# Reading a Nanobody Interface: An Acyl Carrier Protein Case

The target is a probable acyl carrier protein, of the family of small helical proteins that ferry growing acyl chains between enzymes. The binder is a nanobody, and both chains are numbered sequentially from their first residue.

The binder sits against a helical face of the target. Target residues A80 and L81 offer a small nonpolar patch, D77 adds negative charge and K87 positive charge, while Q68 and the loop residues Q9 and P66 lie around them. Every structure and every outcome below comes from computation, not from an experiment, so whether any of these designs really binds is unknown.

Target sequence: MTDQQLDYQVTVEELSALMKRTAGVHVDPVTLRQQADDGFDTFGLDSLGLLGIVAELEKRYGLGLPEQAERCKTPADFLALVNGALKTGV

Starting nanobody, the first template: QVQLVESGGGLVQAGDSLRLSCAASGRTDSIAYMGWFRQAPGKERERVASIIVGSGLTDYADSVKGRFTISRDNAKRTLYLQMNTLKPEDTAVYYCAAVDRDYDLYWGQGTQVTVSS

This is the structural model for those sequences.
């Protein structure tokens, strides 16, 4: 068995695509990775946009994310939280 | 590369308080997210509380809001769970978990909390 079942992961590429598709925010994955500690607001994503991304991830992965997810300030914090939730299953 | 060791569990009576500790060692400067999880016999593991290390932003399961407080001493690399007004329903093995910036997940061994009525 590979660890892919245990290693479900939301990538910077997936987050970049969600920012574009769900919130109309355009940042390429290379830039997003390099500036992942910058606030979402520096890319033009507001709290409503972040809530939309959370909702889409919950639907895509069939998992309830903690309310903490929609309050994350940076992509790095968001990805750590979301990937923690995916890997723990809760 | 990260080791987590829980302590502070025990047998207490309903209404009592306990404080759990989780000492982190190894490559701890890359830890981004930590949490307390619990599993009671015959039940699925559930998230109890979590904290984002950099911002200090916290989250709690509804069943523990107002009774439990998560905190972290950054200098000691230690995560705490203050559990007040304990109920028999809080009986479980409590686990510390951490996620680093490479999204690797680490678990502690767990500590038993038993709350008698």

## 1. Y33R/I52W

Problem: In the template, Y33 in CDR1 lies against the target's A80 and L81, and I52 in CDR2 against its Q68, D77 and L81. What happens when the variant places arginine at 33 and tryptophan at 52?

Solution: The variant is far inferior by the score, and the template stays. Neither new side chain has a reliably modelled position. A charged residue and a much bulkier one may both suit this nonpolar patch poorly, but the pair cannot be separated.

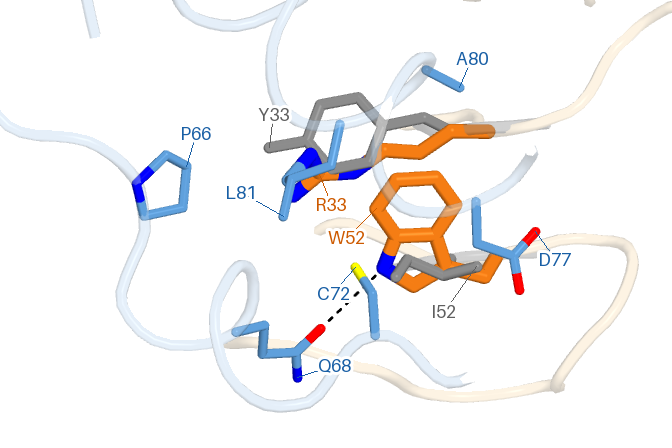
Close-up of Y33R/I52W, with old side chains gray, new ones orange and target residues including Q68, D77, A80 and L81 blue. Each close-up shows one of several predicted models, with close polar atoms joined by dashes; some don't hold up in repeat predictions, and the text doesn't count them.

## 2. Y103H/D104Y

Problem: Y103 in CDR3 contacts the target's Q9, L79, A80 and N83, and its backbone hydrogen-bonds to K87. Its neighbor D104 only grazes K87. Does the variant with histidine at 103 and tyrosine at 104 improve on this?

Solution: Predicted affinity is lower, so the template is unchanged. H103 keeps Q9 and N83 but loses L79, A80 and the bond to K87, while Y104 finds no stable partner. The smaller ring at 103 may cover less of the target, though either substitution could be responsible.

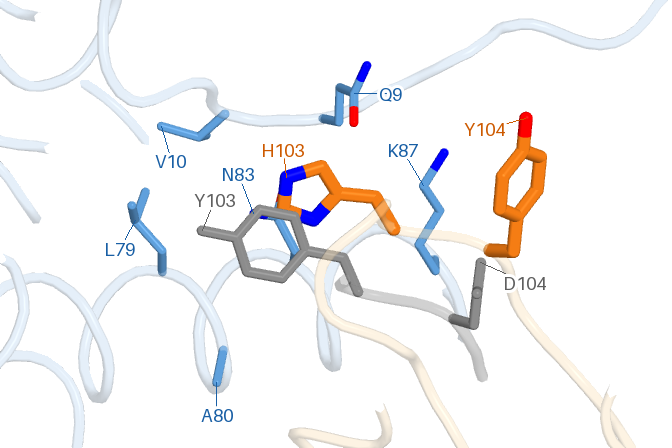
Close-up of Y103H/D104Y beside target residues Q9, L79, A80, N83 and K87.

## 3. R101S

Problem: R101 in CDR3 forms a salt bridge with the target's D37. Serine is small and uncharged. What does the substitution cost, or gain?

Solution: It is predicted to boost binding, and R101S enters the template. S101 has no lasting contact with the target, and the backbone bond from Y103 to K87 disappears too. The contacts do not explain the gain; at most, they suggest that the salt bridge was worth little in this model.

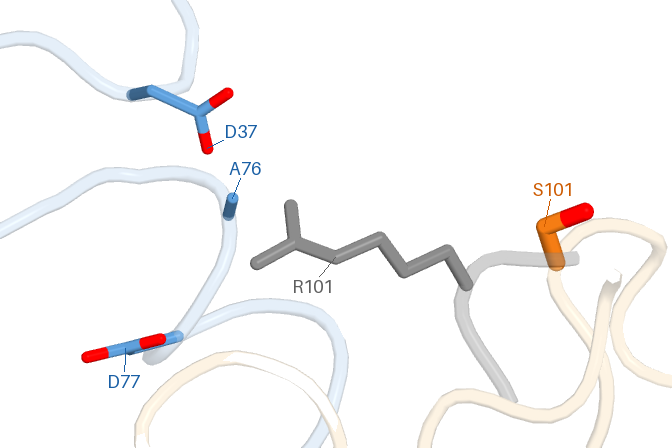
Close-up of R101S near target residues D37, A76 and D77.

## 4. Y33T/I52W

Problem: In the new template, Y33 touches the target's A80, L81 and G84, and I52 touches D77, A80 and L81. Can threonine at 33 accompany tryptophan at 52?

Solution: The pair is computed to be strongly unfavorable, and the template remains as it was. Neither new residue is placed with any certainty. Threonine lacks tyrosine's aromatic bulk, which may leave the patch poorly covered, but the tryptophan could equally be at fault.

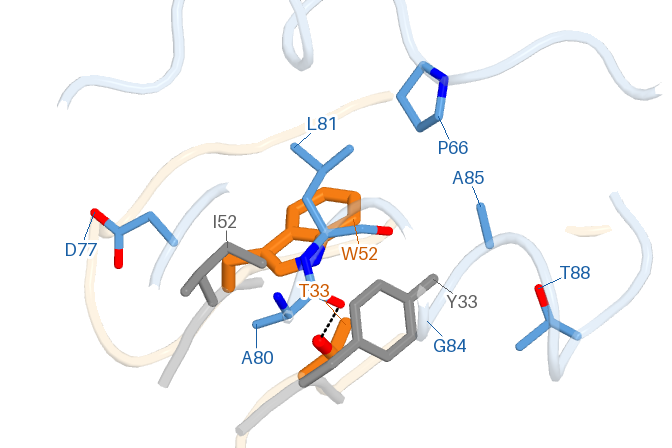
Close-up of Y33T/I52W with target residues D77, A80, L81 and G84 among those drawn.

## 5. A32Y/L105A

Problem: A32 in CDR1 only brushes the target's A80, whereas L105 in CDR3 rests on K87 and T88. The variant enlarges the first to tyrosine and trims the second to alanine. Is the exchange worthwhile?

Solution: By the score it is superior, and both substitutions join the template. Y32 now lies firmly against A80, and A105 keeps K87 but gives up T88. Elsewhere, the binder's D59 gains a side-chain hydrogen bond to the backbone of E67, while Y33 loses L81. Added aromatic surface at 32 may help, but the effect belongs to the pair.

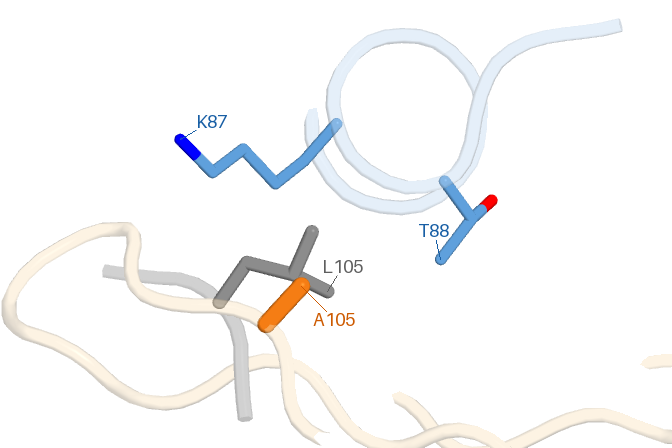
Close-up of L105A beside target residues K87 and T88.

## 6. I52V/Y103H

Problem: I52 sits on the target's A80 and L81. Y103 reaches Y8, Q9, N83 and K87, with a backbone hydrogen bond to K87. How does the variant with valine at 52 and histidine at 103 compare?

Solution: Predicted affinity is higher, and the template takes up both changes. V52 retains A80 and L81. H103 keeps Q9, N83 and K87, backbone bond included, and its side chain now hydrogen-bonds to the backbone of Y8. That added polar contact may contribute, though the pair leaves the credit undivided.

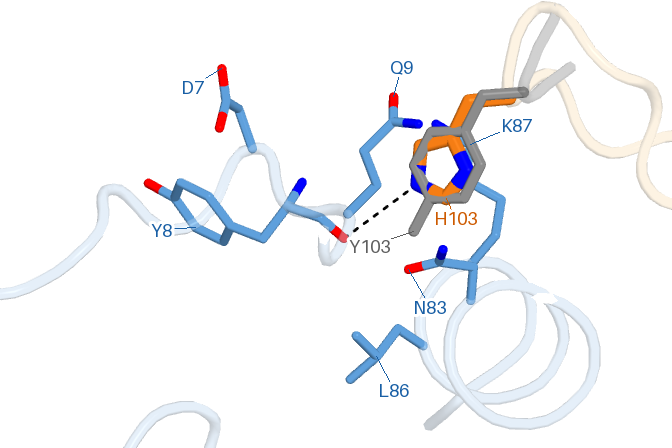
Close-up of Y103H with target residues Y8, Q9, N83 and K87 among those drawn.

## 7. Y33W/S55L

Problem: Y33 now touches the target's L81 and G84, and S55 in CDR2 hydrogen-bonds to D77. Would a larger aromatic at 33 and a nonpolar leucine at 55 serve better?

Solution: This variant is predicted to diminish binding greatly, so the template holds. W33 contacts G84 and T88 but no longer L81. L55 still touches D77 without the hydrogen bond, and the binder's L57 loses D77 as well. A nonpolar side chain is a poor partner for an acid, which may be part of the cause; the share due to W33 is unresolved.

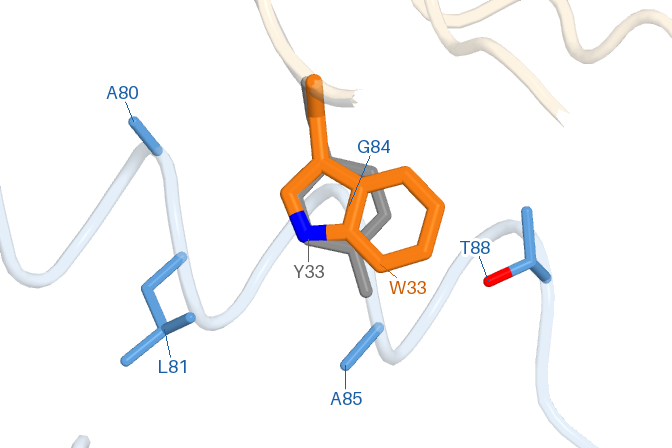
Close-up of Y33W beside target residues A80, L81, G84, A85 and T88.

## 8. L57Q/D104H

Problem: L57 in CDR2 rests against the target's D77, and D104 in CDR3 only skims K87. What follows from glutamine at 57 and histidine at 104?

Solution: The variant is inferior by the score, and the template is kept. Q57 makes only faint contact with Q68, C72, D77 and L81, and H104 does no more at K87 than the aspartate did. The weaker hold at 57 may matter, but the two substitutions were not tested apart.

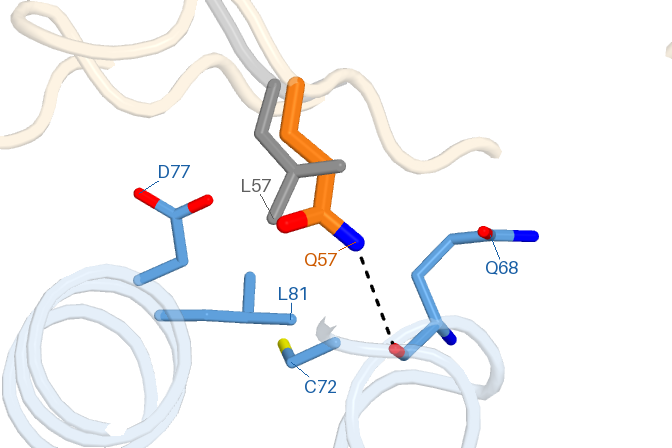
Close-up of L57Q beside target residues Q68, C72, D77 and L81.

## 9. D59P

Problem: D59 in CDR2 lies on the target's P66 and Q68, and its side chain hydrogen-bonds to the backbone of E67 and Q68. Can proline stand in for it?

Solution: The substitution is computed to be highly unfavorable, and D59 stays. The model gives no trustworthy placement for P59. Proline's side chain cannot form hydrogen bonds, so losing those made by the aspartate is a likely reason.

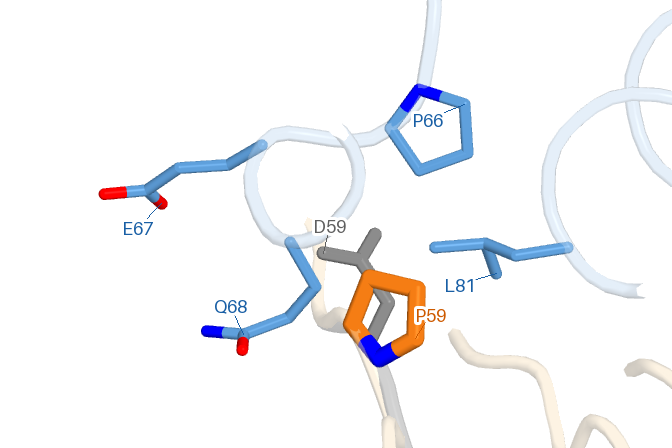
Close-up of D59P, the variant laid onto the earlier design's pose, with target residues P66, E67, Q68 and L81.

## 10. V52M

Problem: V52 sits on the target's A80 and L81. Methionine is also nonpolar, but longer. Does the extra length pay?

Solution: Predicted affinity is much lower, and the template keeps valine. M52 still touches A80 and L81, yet contacts around it shift: S55 loses its hydrogen bond to D77, L57 trades D77 for Q68, and D59 ends up near the like-charged E67. The longer side chain may not fit without disturbing its neighbors.

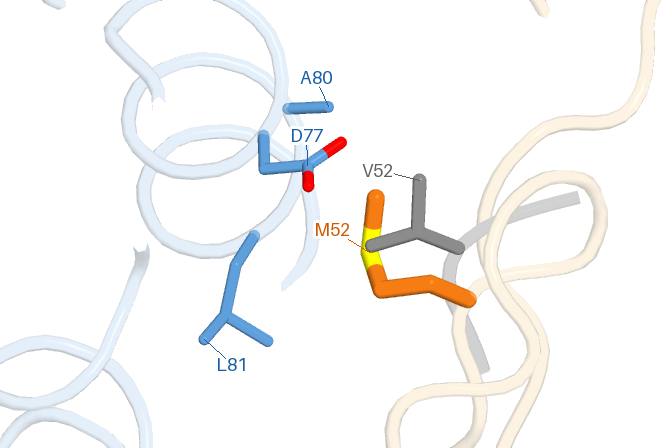
Close-up of V52M beside target residues D77, A80 and L81.

## 11. Y33F

Problem: Y33 contacts the target's L81 and G84. Phenylalanine keeps the ring and drops only the hydroxyl. Is the hydroxyl needed?

Solution: The two are about equal by the score, so the template is not replaced. F33 touches the same L81 and G84. The ring, rather than the hydroxyl, seems to do most of the work here.

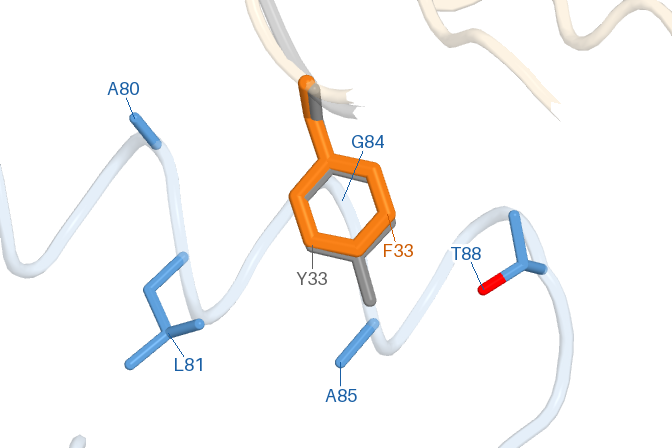
Close-up of Y33F with target residues A80, L81, G84, A85 and T88.

## 12. Y32E

Problem: Y32 lies against the target's A80. How does a negatively charged glutamate fare in its place?

Solution: It is predicted to diminish binding, and Y32 remains in the template. E32 hardly meets A80. H103 gains a hydrogen bond to Q9 but loses its backbone bond to K87, and L57 swaps D77 for Q68. A charged side chain is a weak match for nonpolar A80, which probably contributes.

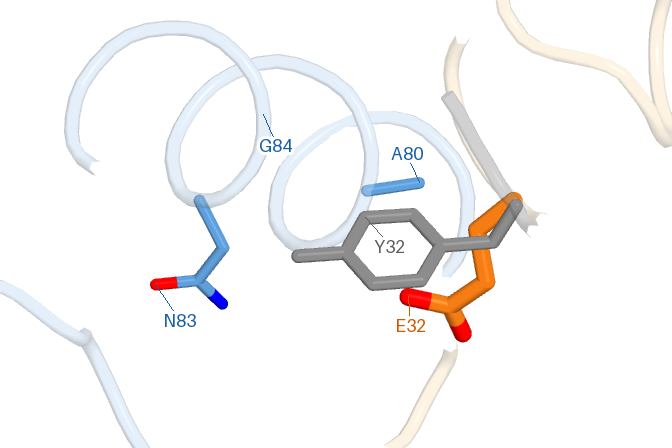
Close-up of Y32E beside target residues A80, N83 and G84.

## 13. Y33L/D59G

Problem: Y33 touches the target's L81 and G84; D59 contacts P66 and Q68 and bonds to the backbone of E67 and Q68. What if they become leucine and glycine?

Solution: The variant is far inferior by the score, leaving the template intact. Neither residue is confidently placed. Glycine has no side chain to replace the aspartate's hydrogen bonds, which may be enough to explain the loss; leucine's part is unclear.

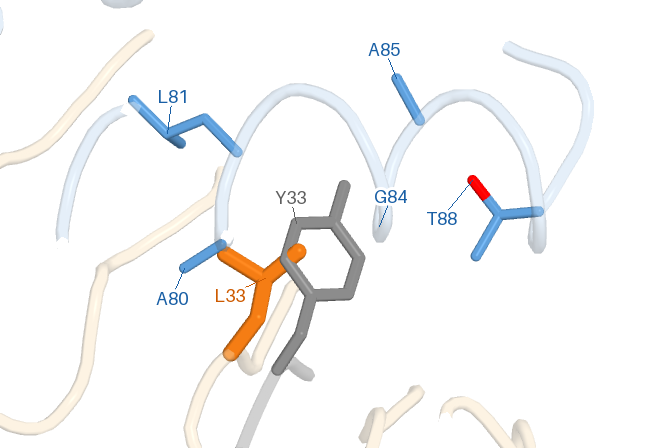
Close-up of Y33L with target residues A80, L81, G84, A85 and T88.

## 14. S50Y/S55A

Problem: S50 in CDR2 just reaches the target's L81, and S55 hydrogen-bonds to D77. Does a variant with tyrosine at 50 and alanine at 55 come out ahead?

Solution: No, its predicted affinity is lower, and the template stands. Y50 does gain a hydrogen bond to Q68 and contact with L81. However, A55 cannot replace the bond to D77, and R47 and D59 lose P66 while V52 loses A80. Tyrosine's bulk may push these neighbors away, though the pair hides each effect.

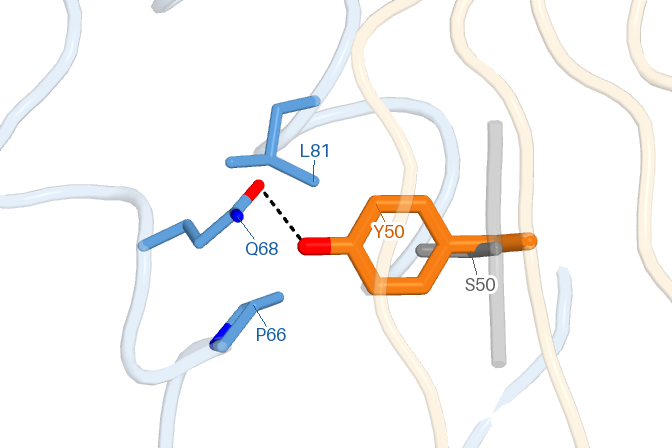
Close-up of S50Y beside target residues P66, Q68 and L81.

## 15. L57F/H103L

Problem: L57 rests on the target's D77. H103 contacts Q9, N83 and K87, with hydrogen bonds to Y8 and K87. What do phenylalanine at 57 and leucine at 103 change?

Solution: The combination is computed to be unfavorable, and neither change is kept. F57 moves to Q68, C72 and L81. L103 holds only Q9 and K87, without either hydrogen bond. Leucine's nonpolar side chain cannot bond to Y8 as histidine's does, a plausible but unisolated cause.

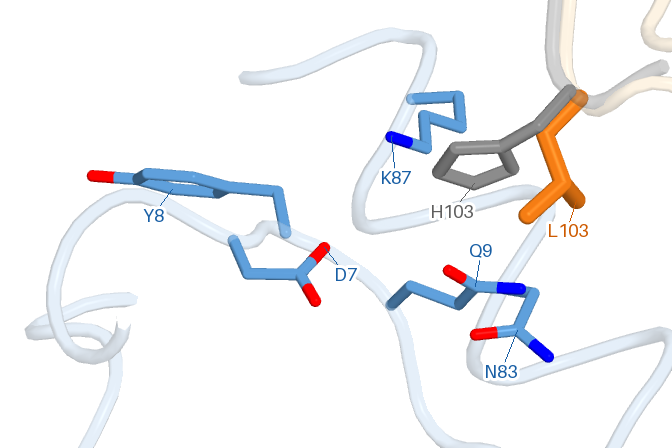
Close-up of H103L with target residues D7, Y8, Q9, N83 and K87.

## 16. Y33D

Problem: Y33 still lies on the target's L81 and G84. Aspartate is smaller and negatively charged. Can it hold this position?

Solution: Binding is predicted to be much weaker, and tyrosine stays in the template. D33 has no dependable modelled position. Placing a charge where an aromatic ring met nonpolar L81 is the likely problem.

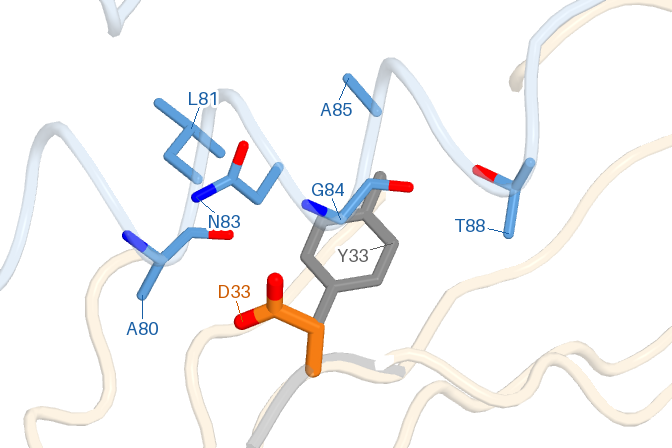
Close-up of Y33D, the variant laid onto the earlier design's pose, with target residues including A80, L81 and G84.

## 17. Y32S/Y33K

Problem: Y32 covers the target's A80, and Y33 covers L81 and G84. What if serine and lysine replace both aromatics?

Solution: The variant is far inferior by the score, and the template is retained. Neither S32 nor K33 is placed reliably. Losing both rings beside a nonpolar patch may explain it, without showing which loss matters more.

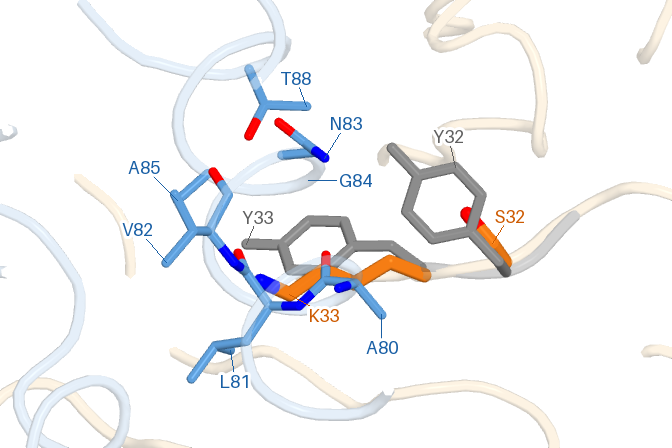
Close-up of Y32S/Y33K, the variant laid onto the earlier design's pose, with target residues including A80, L81 and G84.

## The final design

The best design overall is the template that emerged from variant 6. It carries A32Y, I52V, R101S, Y103H and L105A, and its predicted affinity is far higher than that of the starting nanobody.

Final sequence: QVQLVESGGGLVQAGDSLRLSCAASGRTDSIYYMGWFRQAPGKERERVASIVVGSGLTDYADSVKGRFTISRDNAKRTLYLQMNTLKPEDTAVYYCAAVDSDHDAYWGQGTQVTVSS

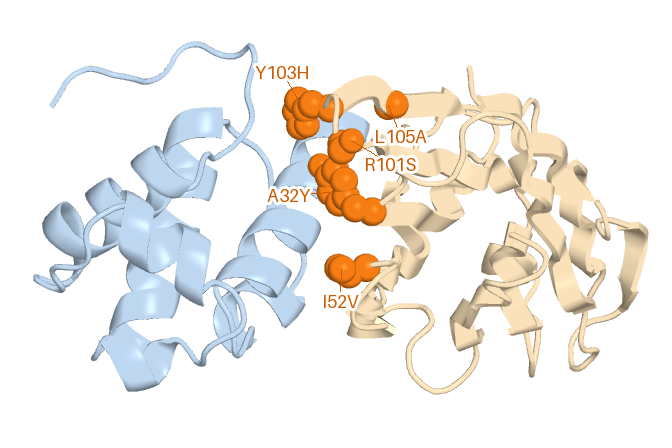
The whole final complex, target pale blue and binder pale orange, with side chains that differ from the start as orange spheres.

## What this target wants from a binder

The predictions favor an aromatic residue at 33, over the target's L81 and G84. Tyrosine and phenylalanine are about equal there, and aspartate alone is very unfavorable. Arginine, threonine, leucine, lysine and tryptophan also fared badly, but always with a second substitution. At 32, tyrosine against A80 is preferred to glutamate; its advantage over alanine rests on a paired change.

Position 52 favors a compact nonpolar residue. Valine does well and methionine alone does badly, while tryptophan failed only in pairs. At 59, aspartate appears important for its hydrogen bonds to the target's backbone, and proline is a poor substitute.

Other lessons are more tentative. Serine at 55, bonded to D77, and leucine at 57 look worth keeping, since every variant that changed them scored worse, though always in combination. Histidine at 103 joined a favorable pair in one template and an unfavorable pair in another, so its value may depend on context. Serine at 101 is favored over arginine, a reminder that a visible salt bridge need not improve predicted binding. Above all, the predictions advise against putting charge over the A80 and L81 patch, or extra bulk at 52.